The surface this nanobody covers on bacterial hypoxanthine phosphoribosyltransferase is built from the strand and helix at the start of the chain, together with strands and loops near its other end. It offers hydrophobic side chains, exposed backbone and several charged residues. All structures here are models, and every effect on binding comes from computation rather than experiment.

Target sequence: MEILFTQEAIQARVAELGREINQAYRSQDLTVVGILNGCFMFMGDLCKQFDASIQVDFARLSSYGNSDCPDEVKLLNDLRLDIRDRHVLIVDDILDTGQSLSKYREHLLTMGPRSVKLCTMIDKTARRQSAIEPDFYGFRIDDGFIVGYGLDFAERYRTLPAIYVLDPSETRAA

Starting nanobody: DVQLVESGGGLVQPGGSLRLSCAASESTFGKYDYAWYRQGPGEQRELVAVIFAYGGSQYADSVKGRFTISRDNAKNMVYLLMSNLRPEDTAVYYCNRILGKPWGQGTQVTVSS

Predicted starting complex, target first:
């Protein structure tokens, strides 16, 4: 596997994203909702860049990407915190097809927030099946199998401090 | 959808300099990150440098301090300034969006005495 984004580049971009997000919300009430498990490294680093008054919650989504249930999203947990009248920023590791995050954003909008925006470490554009775009993104790529910095393949590589490209032969795990 | 044309390659002596250019034809140029890759004889294509839409850059260890990537959003251009060239820098150089397709024809850089 080859390095795609170094730890140094990731750290620099996360700091810059933090400044962009702080400017966009300017001391407004913000709740950050991380999409587990993939968000965990990015969200941890990103939230350290924010002003001290943010709230943090998490969601687990499952994909029923089997043959019988096309790309439906199931919420595995309710939010702990009330998001009524708050600005909400969804944080995830990657926006790929956009189906799961589009549906989740629509779900959150039914709960009475002031706004719902999306931040992903990776914006992967070639396989997009929805009109959704990230309001904030780390790096933009066309396609590829990538791992590290929260991104996994079969629960492997998730904790690598940089982002790598897997060769297609490396995706044939037994 | 994306058309990228590389130019500026040539024959140069060790220690010399070249500036590669990449012309993009897409209207959304400013929204994308771009990279230079290279492929030496009998080798796989490798990432050399990245220029991000937000202005940062990243370099392979083998070229740090010698190569500089830049972009001109008004002209839809990406550049690679190569200094202190070595024989191992000999390759076809390609410009693309990160992990993008298709690849252009590239521009040949040959470093030889």
């Amino acid at each position: 596997m080859e390095i795609l984004f170094t730890q140094e580049a990731i750290q620099a971009r996360v700091a810059e994203l933090g400044r962009e997000i702080n400017q966009a919300y300017r001391s407004q009430d913000l709740t950050v909702v991380g999409i587990l498990n993939g968000c965990f490294m990015f969200m941890g680093d990103l939230c350290k860049q924010f002003d001290a008054s943010i709230q943090v919650d998490f969601a687990r989504l499952s994909s029923y990407g089997n043959s019988d249930c096309p790309d439906e999203v199931k919420l595995l947990n309710d939010l702990r915190l009330d998001i009524r009248d708050r600005h909400v920023l969804i944080v995830d590791d990657i926006l790929d097809t956009g189906q799961s995050l589009s549906k989740y954003r629509e779900h959150l909008l039914t709960m009475g927030p002031r706004s719902v925006k999306l931040c992903t470490m990776i914006d992967k554009t070639a396989r997009r099946q929805s009109a959704i775009e990230p309001d904030f993104y780390g790096f933009r790529i066309d396609d590829g199998f990538i791992v590290g910095y929260g991104l996994d393949f079969a629960e492997r590589y998730r904790t690598l401090p940089a982002i790598y490209v897997l060769d297609p032969s490396e995706t044939r795990a037994a | 959808d994306v058309q990228l044309v590389e130019s500026g390659g040539g024959l140069v002596q060790p220690g010399g300099s070249l500036r590669l250019s990449c012309a993009a034809s897409e209207s959304t140029f400013g929204k994308y990150d771009y990279a230079w890759y290279r492929q030496g004889p009998g080798e796989q294509r490798e990432l050399v440098a990245v220029i991000f839409a937000y202005g940062g850059s990243q370099y392979a260890d083998s070229v740090k301090g010698r190569f500089t990537i830049s972009r001109d959003n008004a002209k839809n251009m990406v550049y690679l300034l190569m200094s202190n060239l070595r024989p191992e820098d000999t390759a076809v150089y390609y410009c693309n969006r990160i992990l993008g397709k298709p690849w252009g024809q590239g521009t040949q850089v040959t470093v030889s005495s």

Residues are numbered sequentially along each chain, not by an antibody scheme. In the starting model, CDR1 hydrogen bonds to the target's Tyr137 and Arg140. In CDR2, Phe52 and Tyr54 lie against target Phe139, while Gln58 bonds to the backbone of target Leu4 and Thr6. Framework Leu47 also rests on Leu4, and CDR3 reaches from that leucine to the target's Ile141, Asp142 and Asp143. Each mutant is made from the best design so far, called the template, and all mutations are in the binder.

The first mutant has serine in place of Phe52 and isoleucine in place of Tyr54, both in CDR2, and it scores far below the template. In the template, Phe52 lies against the target's Phe5 and Phe139, and Tyr54 against its Arg13 and Phe139. The mutant cannot be placed reliably on the target. A small polar side chain and a branched aliphatic one probably cover this surface less well than two rings do, though their separate effects are unknown.

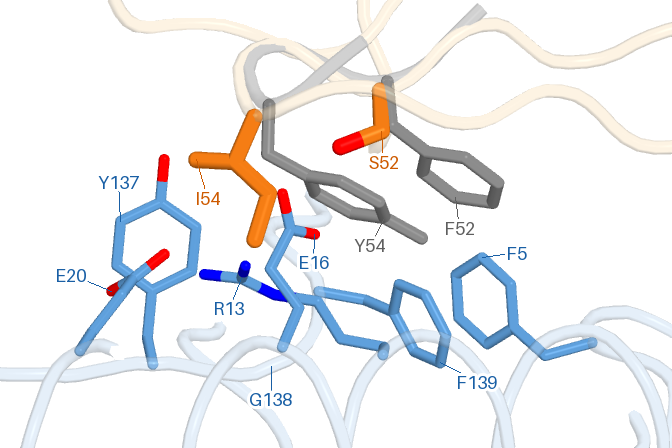
Serine in place of Phe52 and isoleucine in place of Tyr54, laid onto the template's pose near target Phe5, Arg13 and Phe139, with old side chains gray, new ones orange and target residues blue. These views use one predicted model apiece and draw its polar contacts as dashes; the description keeps to bonds found in a majority of the models.

With arginine in place of Tyr54 as the only mutation, predicted affinity is far lower. The tyrosine packs against target Arg13 and Phe139, whereas the arginine mutant has no dependable pose. A likely reason is that it gives up a flat aromatic face and brings a positive charge close to Arg13.

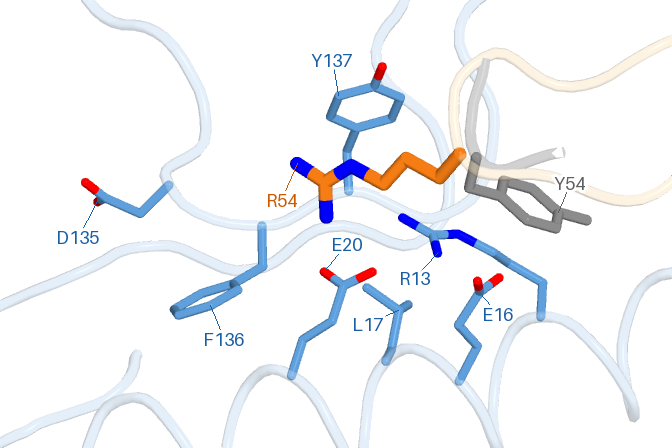
Arginine in place of Tyr54, laid onto the template's pose near target Arg13, Glu16 and Tyr137.

Leucine in place of Phe52 scores far below the template. The phenylalanine spans target Phe5 and Phe139, and with leucine there the model finds no convincing arrangement of the two proteins. Leucine is still hydrophobic, so the loss suggests that the reach or flat shape of the ring matters too.

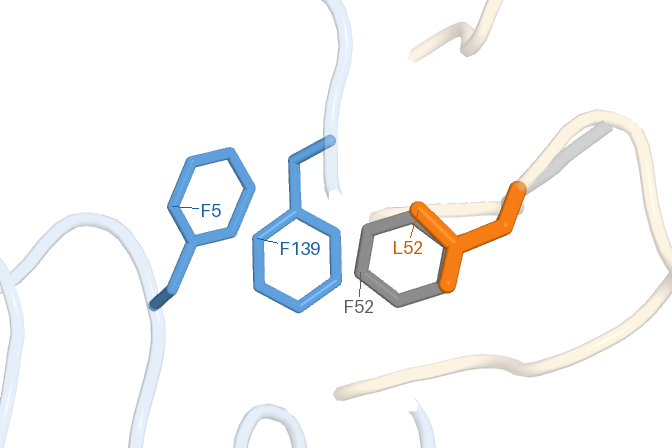
Leucine in place of Phe52, laid onto the template's pose beside target Phe5 and Phe139.

Tryptophan in place of Phe52 also gives a much lower predicted affinity. The pose is too uncertain to tell whether the contacts with target Phe5 and Phe139 survive. Since both a larger aromatic and a smaller aliphatic residue fare badly, the space beside these target rings appears closely matched to phenylalanine.

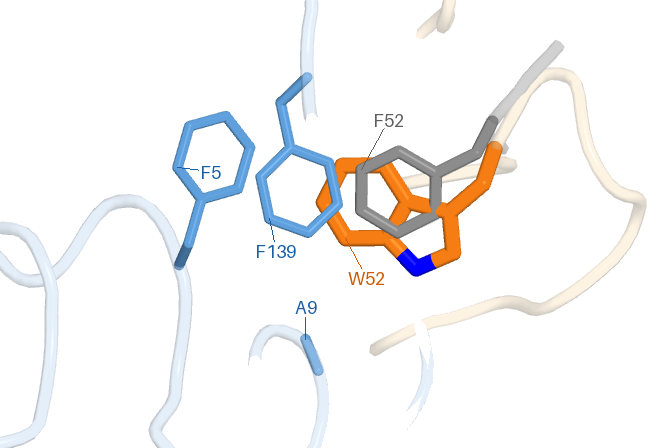
Tryptophan in place of Phe52, with target Phe5, Ala9 and Phe139.

In CDR1, a mutant with methionine in place of Lys31 and glycine in place of Tyr32 scores far below the template. Lys31 originally makes backbone hydrogen bonds with target Tyr137 and Arg140, and Tyr32 leans on Arg140. The mutant sits differently on the target, with Met31 just grazing target Arg156 and Gly32 holding no consistent contact. Removing the ring and making the loop more flexible could explain the shift, but neither mutation is tested alone.

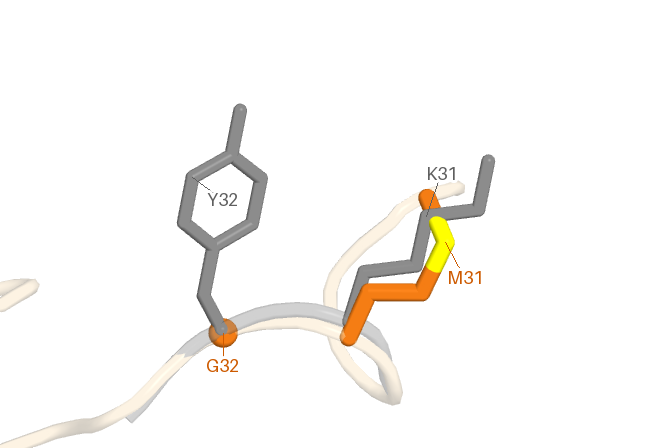
Methionine in place of Lys31 and glycine in place of Tyr32, with the old binder laid onto the new pose and no target residue near enough to draw.

Glycine in place of Tyr54 comes paired with glutamine in place of Ile98, in CDR3, and predicted affinity is far lower. Ile98 normally nestles among the target's Leu4, Phe5 and Ile141, with its backbone bonded to that of target Asp142. No trustworthy pose emerges for the mutant. It lacks the ring that covers target Arg13 and Phe139 and offers a polar amide to a hydrophobic patch, and either change could be costly.

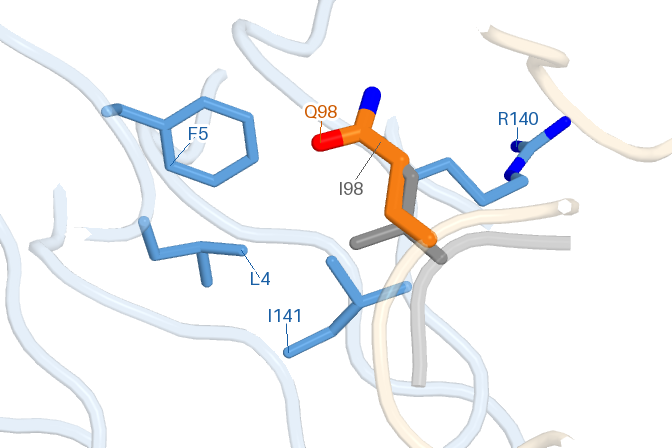
Glutamine in place of Ile98, with target Leu4, Phe5, Arg140 and Ile141.

Methionine in place of Ile98 and arginine in place of Leu99, both in CDR3, score about level with the template. Met98 keeps target Leu4, Phe5 and the backbone bond to Asp142, but no longer touches Ile141. Where Leu99 packs against target Leu4, Asp143 and Val165, Arg99 packs against Leu4, Ile141 and Val165 and hydrogen bonds to the Asp143 backbone. Long, flexible side chains seem able to supply much of the same nonpolar surface.

Elsewhere, binder Phe52 gains contact with target Ala9, but binder Lys31 and Asp33 lose their hydrogen bonds to target Arg140, and binder Arg97 stops packing against Asp142. The gains and losses may cancel. The starting design remains the template.

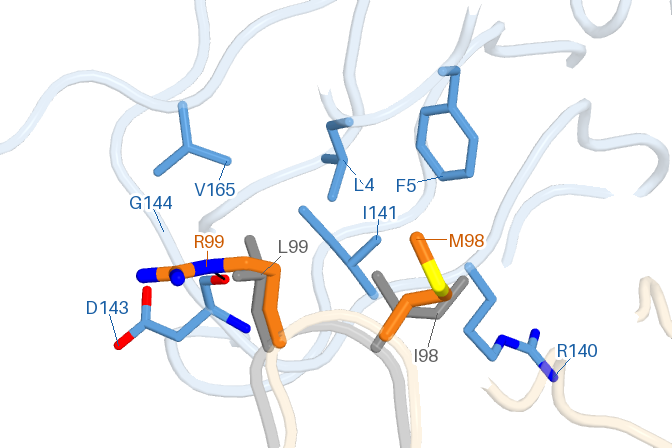
Methionine in place of Ile98 and arginine in place of Leu99, with target Leu4, Phe5, Ile141, Asp143 and Val165.

With arginine in place of Gly100, in CDR3, predicted affinity is higher. The glycine only brushes target Asp142, while the arginine packs against it, and the neighbouring binder Leu99 gains a backbone-to-backbone hydrogen bond with target Asp143. A positive side chain should suit this acidic loop, although no salt bridge is seen for Arg100. Replacing glycine may also steady the CDR3 backbone. This mutant becomes the template.

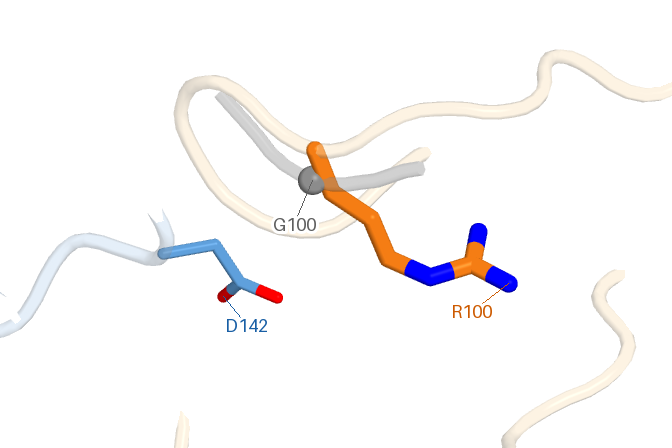
Arginine in place of Gly100, beside target Asp142.

Tryptophan in place of Tyr54 leaves predicted affinity essentially unchanged. In the current template, the tyrosine touches target Arg13, Glu16 and Phe139. The tryptophan lies along the target helix on Ala12, Arg13 and Glu16 and leaves Phe139, apparently an even trade. Position 54 thus tolerates a larger ring, unlike position 52, but the template keeps its tyrosine.

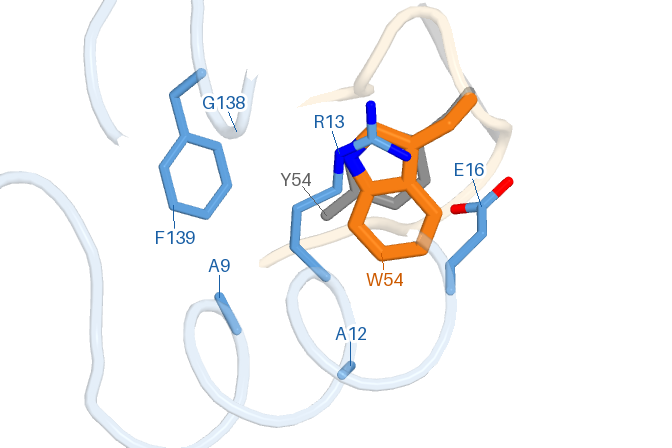
Tryptophan in place of Tyr54, with target Ala12, Arg13, Glu16 and Phe139.

A mutant carrying tryptophan in place of Ile98 and asparagine in place of Leu99 scores far below the template. The original pair covers the target's Leu4, Ile141, Asp143 and Val165 and bonds to the backbone of Asp142 and Asp143. The mutant has no reliable placement from which to read new contacts. Tryptophan may be too bulky at 98, asparagine too short and polar at 99, or both.

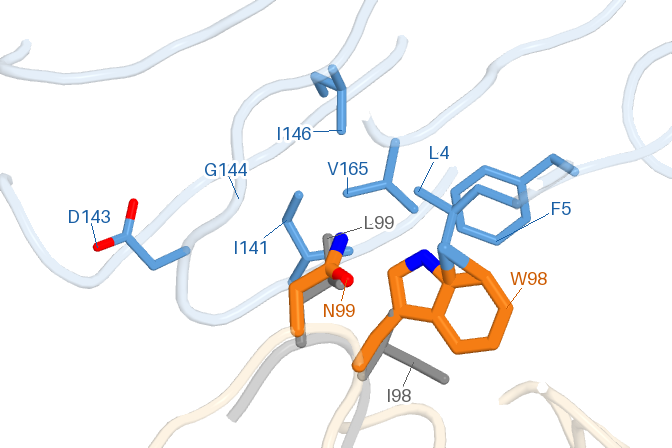
Tryptophan in place of Ile98 and asparagine in place of Leu99, with target Leu4, Phe5, Ile141, Asp143 and Val165.

Histidine in place of Asp33, in CDR1, together with tryptophan in place of Tyr54, scores above the template. Asp33 offers only a hydrogen bond to the backbone of target Arg140. His33 preserves that bond and adds packing against target Phe139 and Arg140. Trp54 now touches target Arg13, Tyr137 and Phe139, exchanging the tyrosine's contact with Glu16 for Tyr137.

Because Trp54 alone makes no real difference, the gain points to histidine, whose ring can both hydrogen bond and pack. His33 is not tested alone, however, and may depend on its partner. Both mutations enter the template.

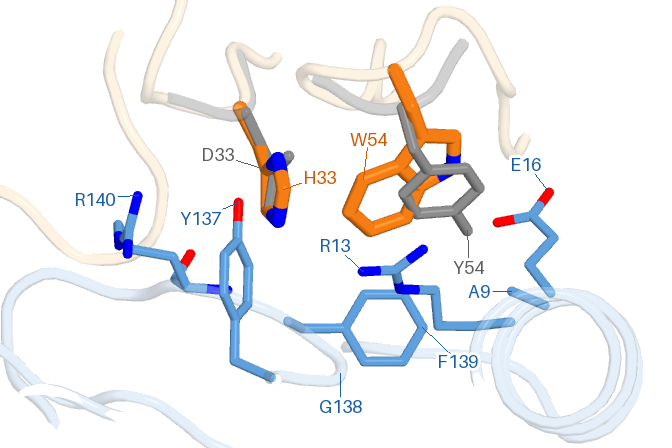
Histidine in place of Asp33 and tryptophan in place of Tyr54, with target Arg13, Tyr137, Phe139 and Arg140.

Valine in place of Ala53, between the two aromatic residues of CDR2, gives a higher predicted affinity. Alanine and valine alike make only glancing contact with target Tyr137, and binder Trp54 loses its packing against that tyrosine. The contacts do not explain the improvement. Val53 is carried forward.

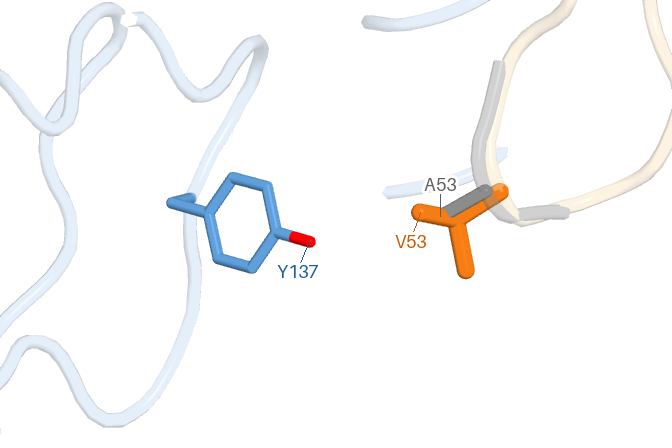
Valine in place of Ala53, near target Tyr137.

With phenylalanine in place of Tyr32 and tryptophan in place of Leu99, the mutant scores far below the template. Tyr32 by now hydrogen bonds to target Thr125 as well as resting on Arg140, while Leu99 fits against target Leu4, Asp143 and Val165. The model cannot settle on a pose for the mutant. Phenylalanine lacks the hydroxyl likely needed for the Thr125 bond, and tryptophan may crowd the leucine's site, but the two effects cannot be separated.

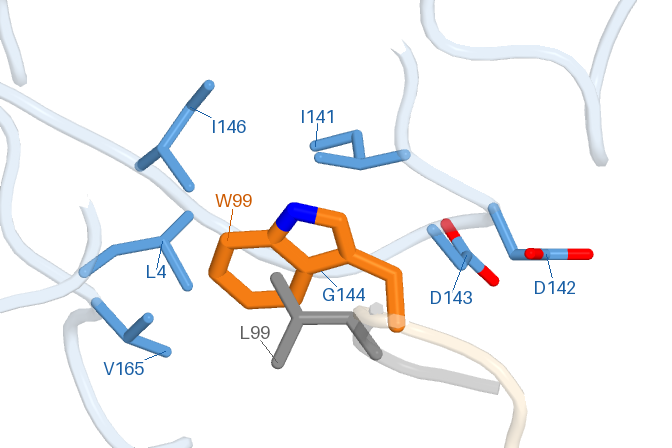
Tryptophan in place of Leu99, laid onto the template's pose near target Leu4, Ile141, Asp143 and Val165.

Tyrosine in place of Arg97, in CDR3, makes predicted affinity much lower. The arginine lies against target Asp142 and forms a salt bridge with it, whereas the tyrosine mutant yields no credible complex. A neutral ring cannot reproduce that charge pairing, which suggests that the salt bridge is an important anchor even with binder Arg100 nearby.

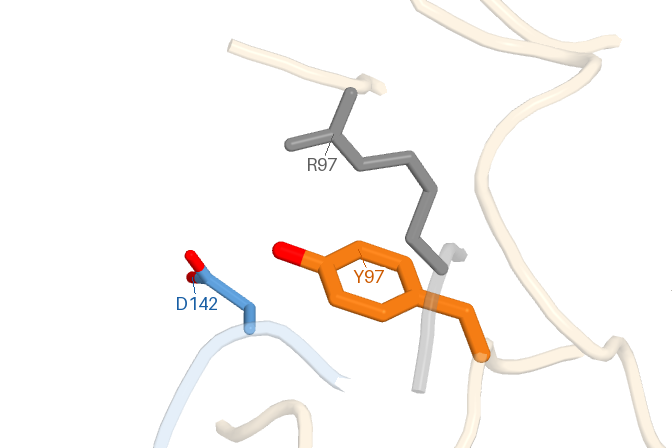
Tyrosine in place of Arg97, beside target Asp142.

Alanine in place of Lys31 scores about the same as the template. Either residue makes the backbone hydrogen bond with target Arg140, so the long, charged side chain appears to add little. This also hints that position 32 matters more in the earlier Met31 and Gly32 mutant, although methionine need not behave like alanine. The template retains Lys31.

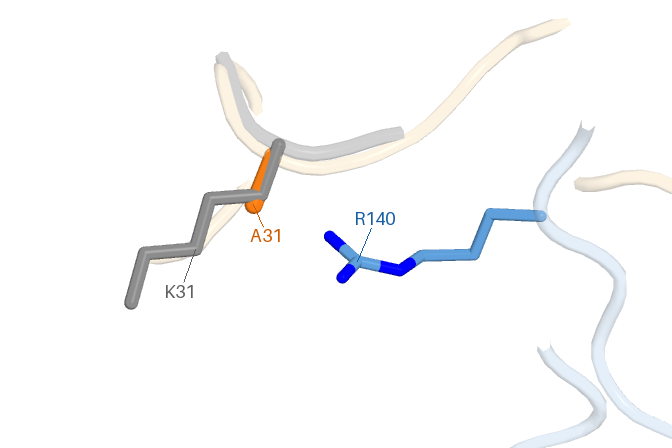
Alanine in place of Lys31, beside target Arg140.

Leucine in place of Phe52, now made alongside Val53 and Trp54, scores far below the template. This time the modelled contacts can be read. Leu52 still touches target Phe139 but not Phe5, and binder Trp54 moves off Phe139 onto target Tyr137. This supports the inference that the phenyl ring is needed to span both target phenylalanines, and it may also help position Trp54.

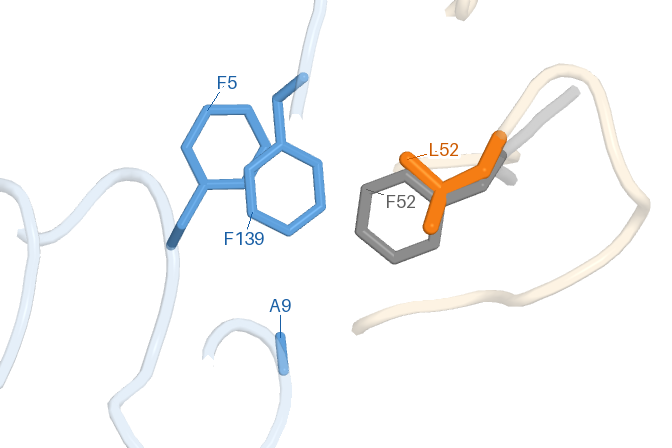
Leucine in place of Phe52, with target Phe5, Ala9 and Phe139.

With isoleucine in place of Leu99, predicted affinity is lower. Ile99 retains the leucine's packing against target Leu4, Asp143 and Val165, keeps the backbone bond to Asp143, and adds contact with target Gly144. The contacts alone do not account for the decline. Branching closer to the backbone may make the fit less comfortable. Leu99 stays.

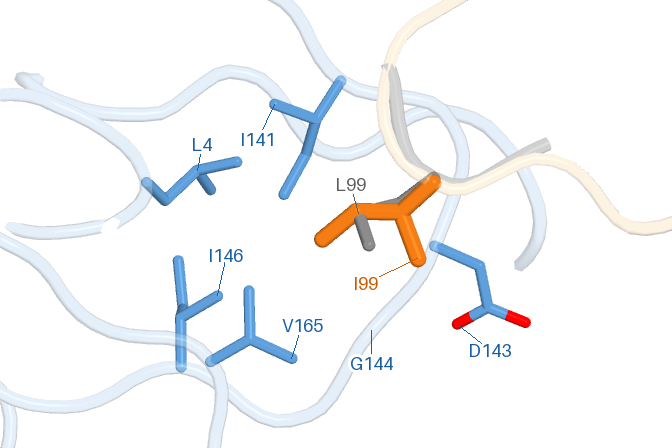
Isoleucine in place of Leu99, with target Leu4, Asp143, Gly144 and Val165.

The best design overall has histidine in place of Asp33, valine in place of Ala53, tryptophan in place of Tyr54 and arginine in place of Gly100. It scores far above the starting nanobody, and its interface is predicted with confidence.

Final nanobody: DVQLVESGGGLVQPGGSLRLSCAASESTFGKYHYAWYRQGPGEQRELVAVIFVWGGSQYADSVKGRFTISRDNAKNMVYLLMSNLRPEDTAVYYCNRILRKPWGQGTQVTVSS

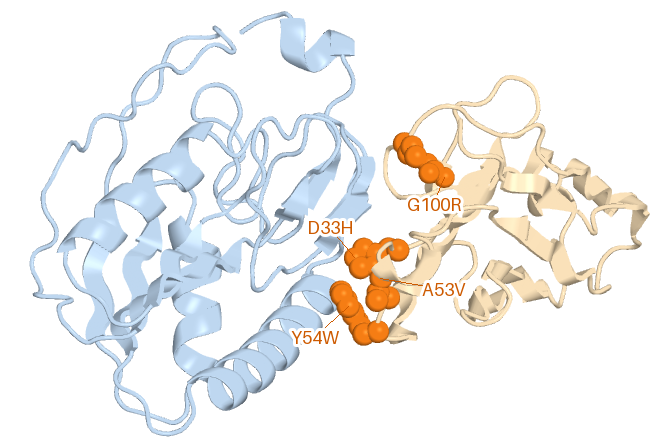
The whole final complex, with the target pale blue, the binder pale orange and the side chains that differ from the start as orange spheres.

Against this target, the predictions favor rings gathered around its Phe139. Binder position 52 calls for phenylalanine, which also reaches target Phe5. Position 54 takes tyrosine or tryptophan against target Arg13, and histidine at 33, in company with Trp54, adds packing while keeping a bond to the backbone of target Arg140. Valine is favored over alanine at 53 for reasons that remain unclear. Binder Tyr32 is best kept for its contacts with target Thr125 and Arg140, though it is only changed in double mutants, while position 31 tolerates alanine. Binder Leu47 and Gln58 touch the start of the target chain but are never varied.

In CDR3, the predictions favor arginine at 97 and 100 against target Asp142, and isoleucine at 98 and leucine at 99 to cover target Leu4, Ile141 and Val165 while bonding to the backbone of the acidic loop. Methionine and arginine are tolerated at 98 and 99 as a pair. The predictions disfavor leucine or tryptophan at 52, arginine at 54, tyrosine at 97 and isoleucine at 99. They also disfavor combinations that strip rings from CDR1 or CDR2, or that put tryptophan or a polar amide at 98 or 99.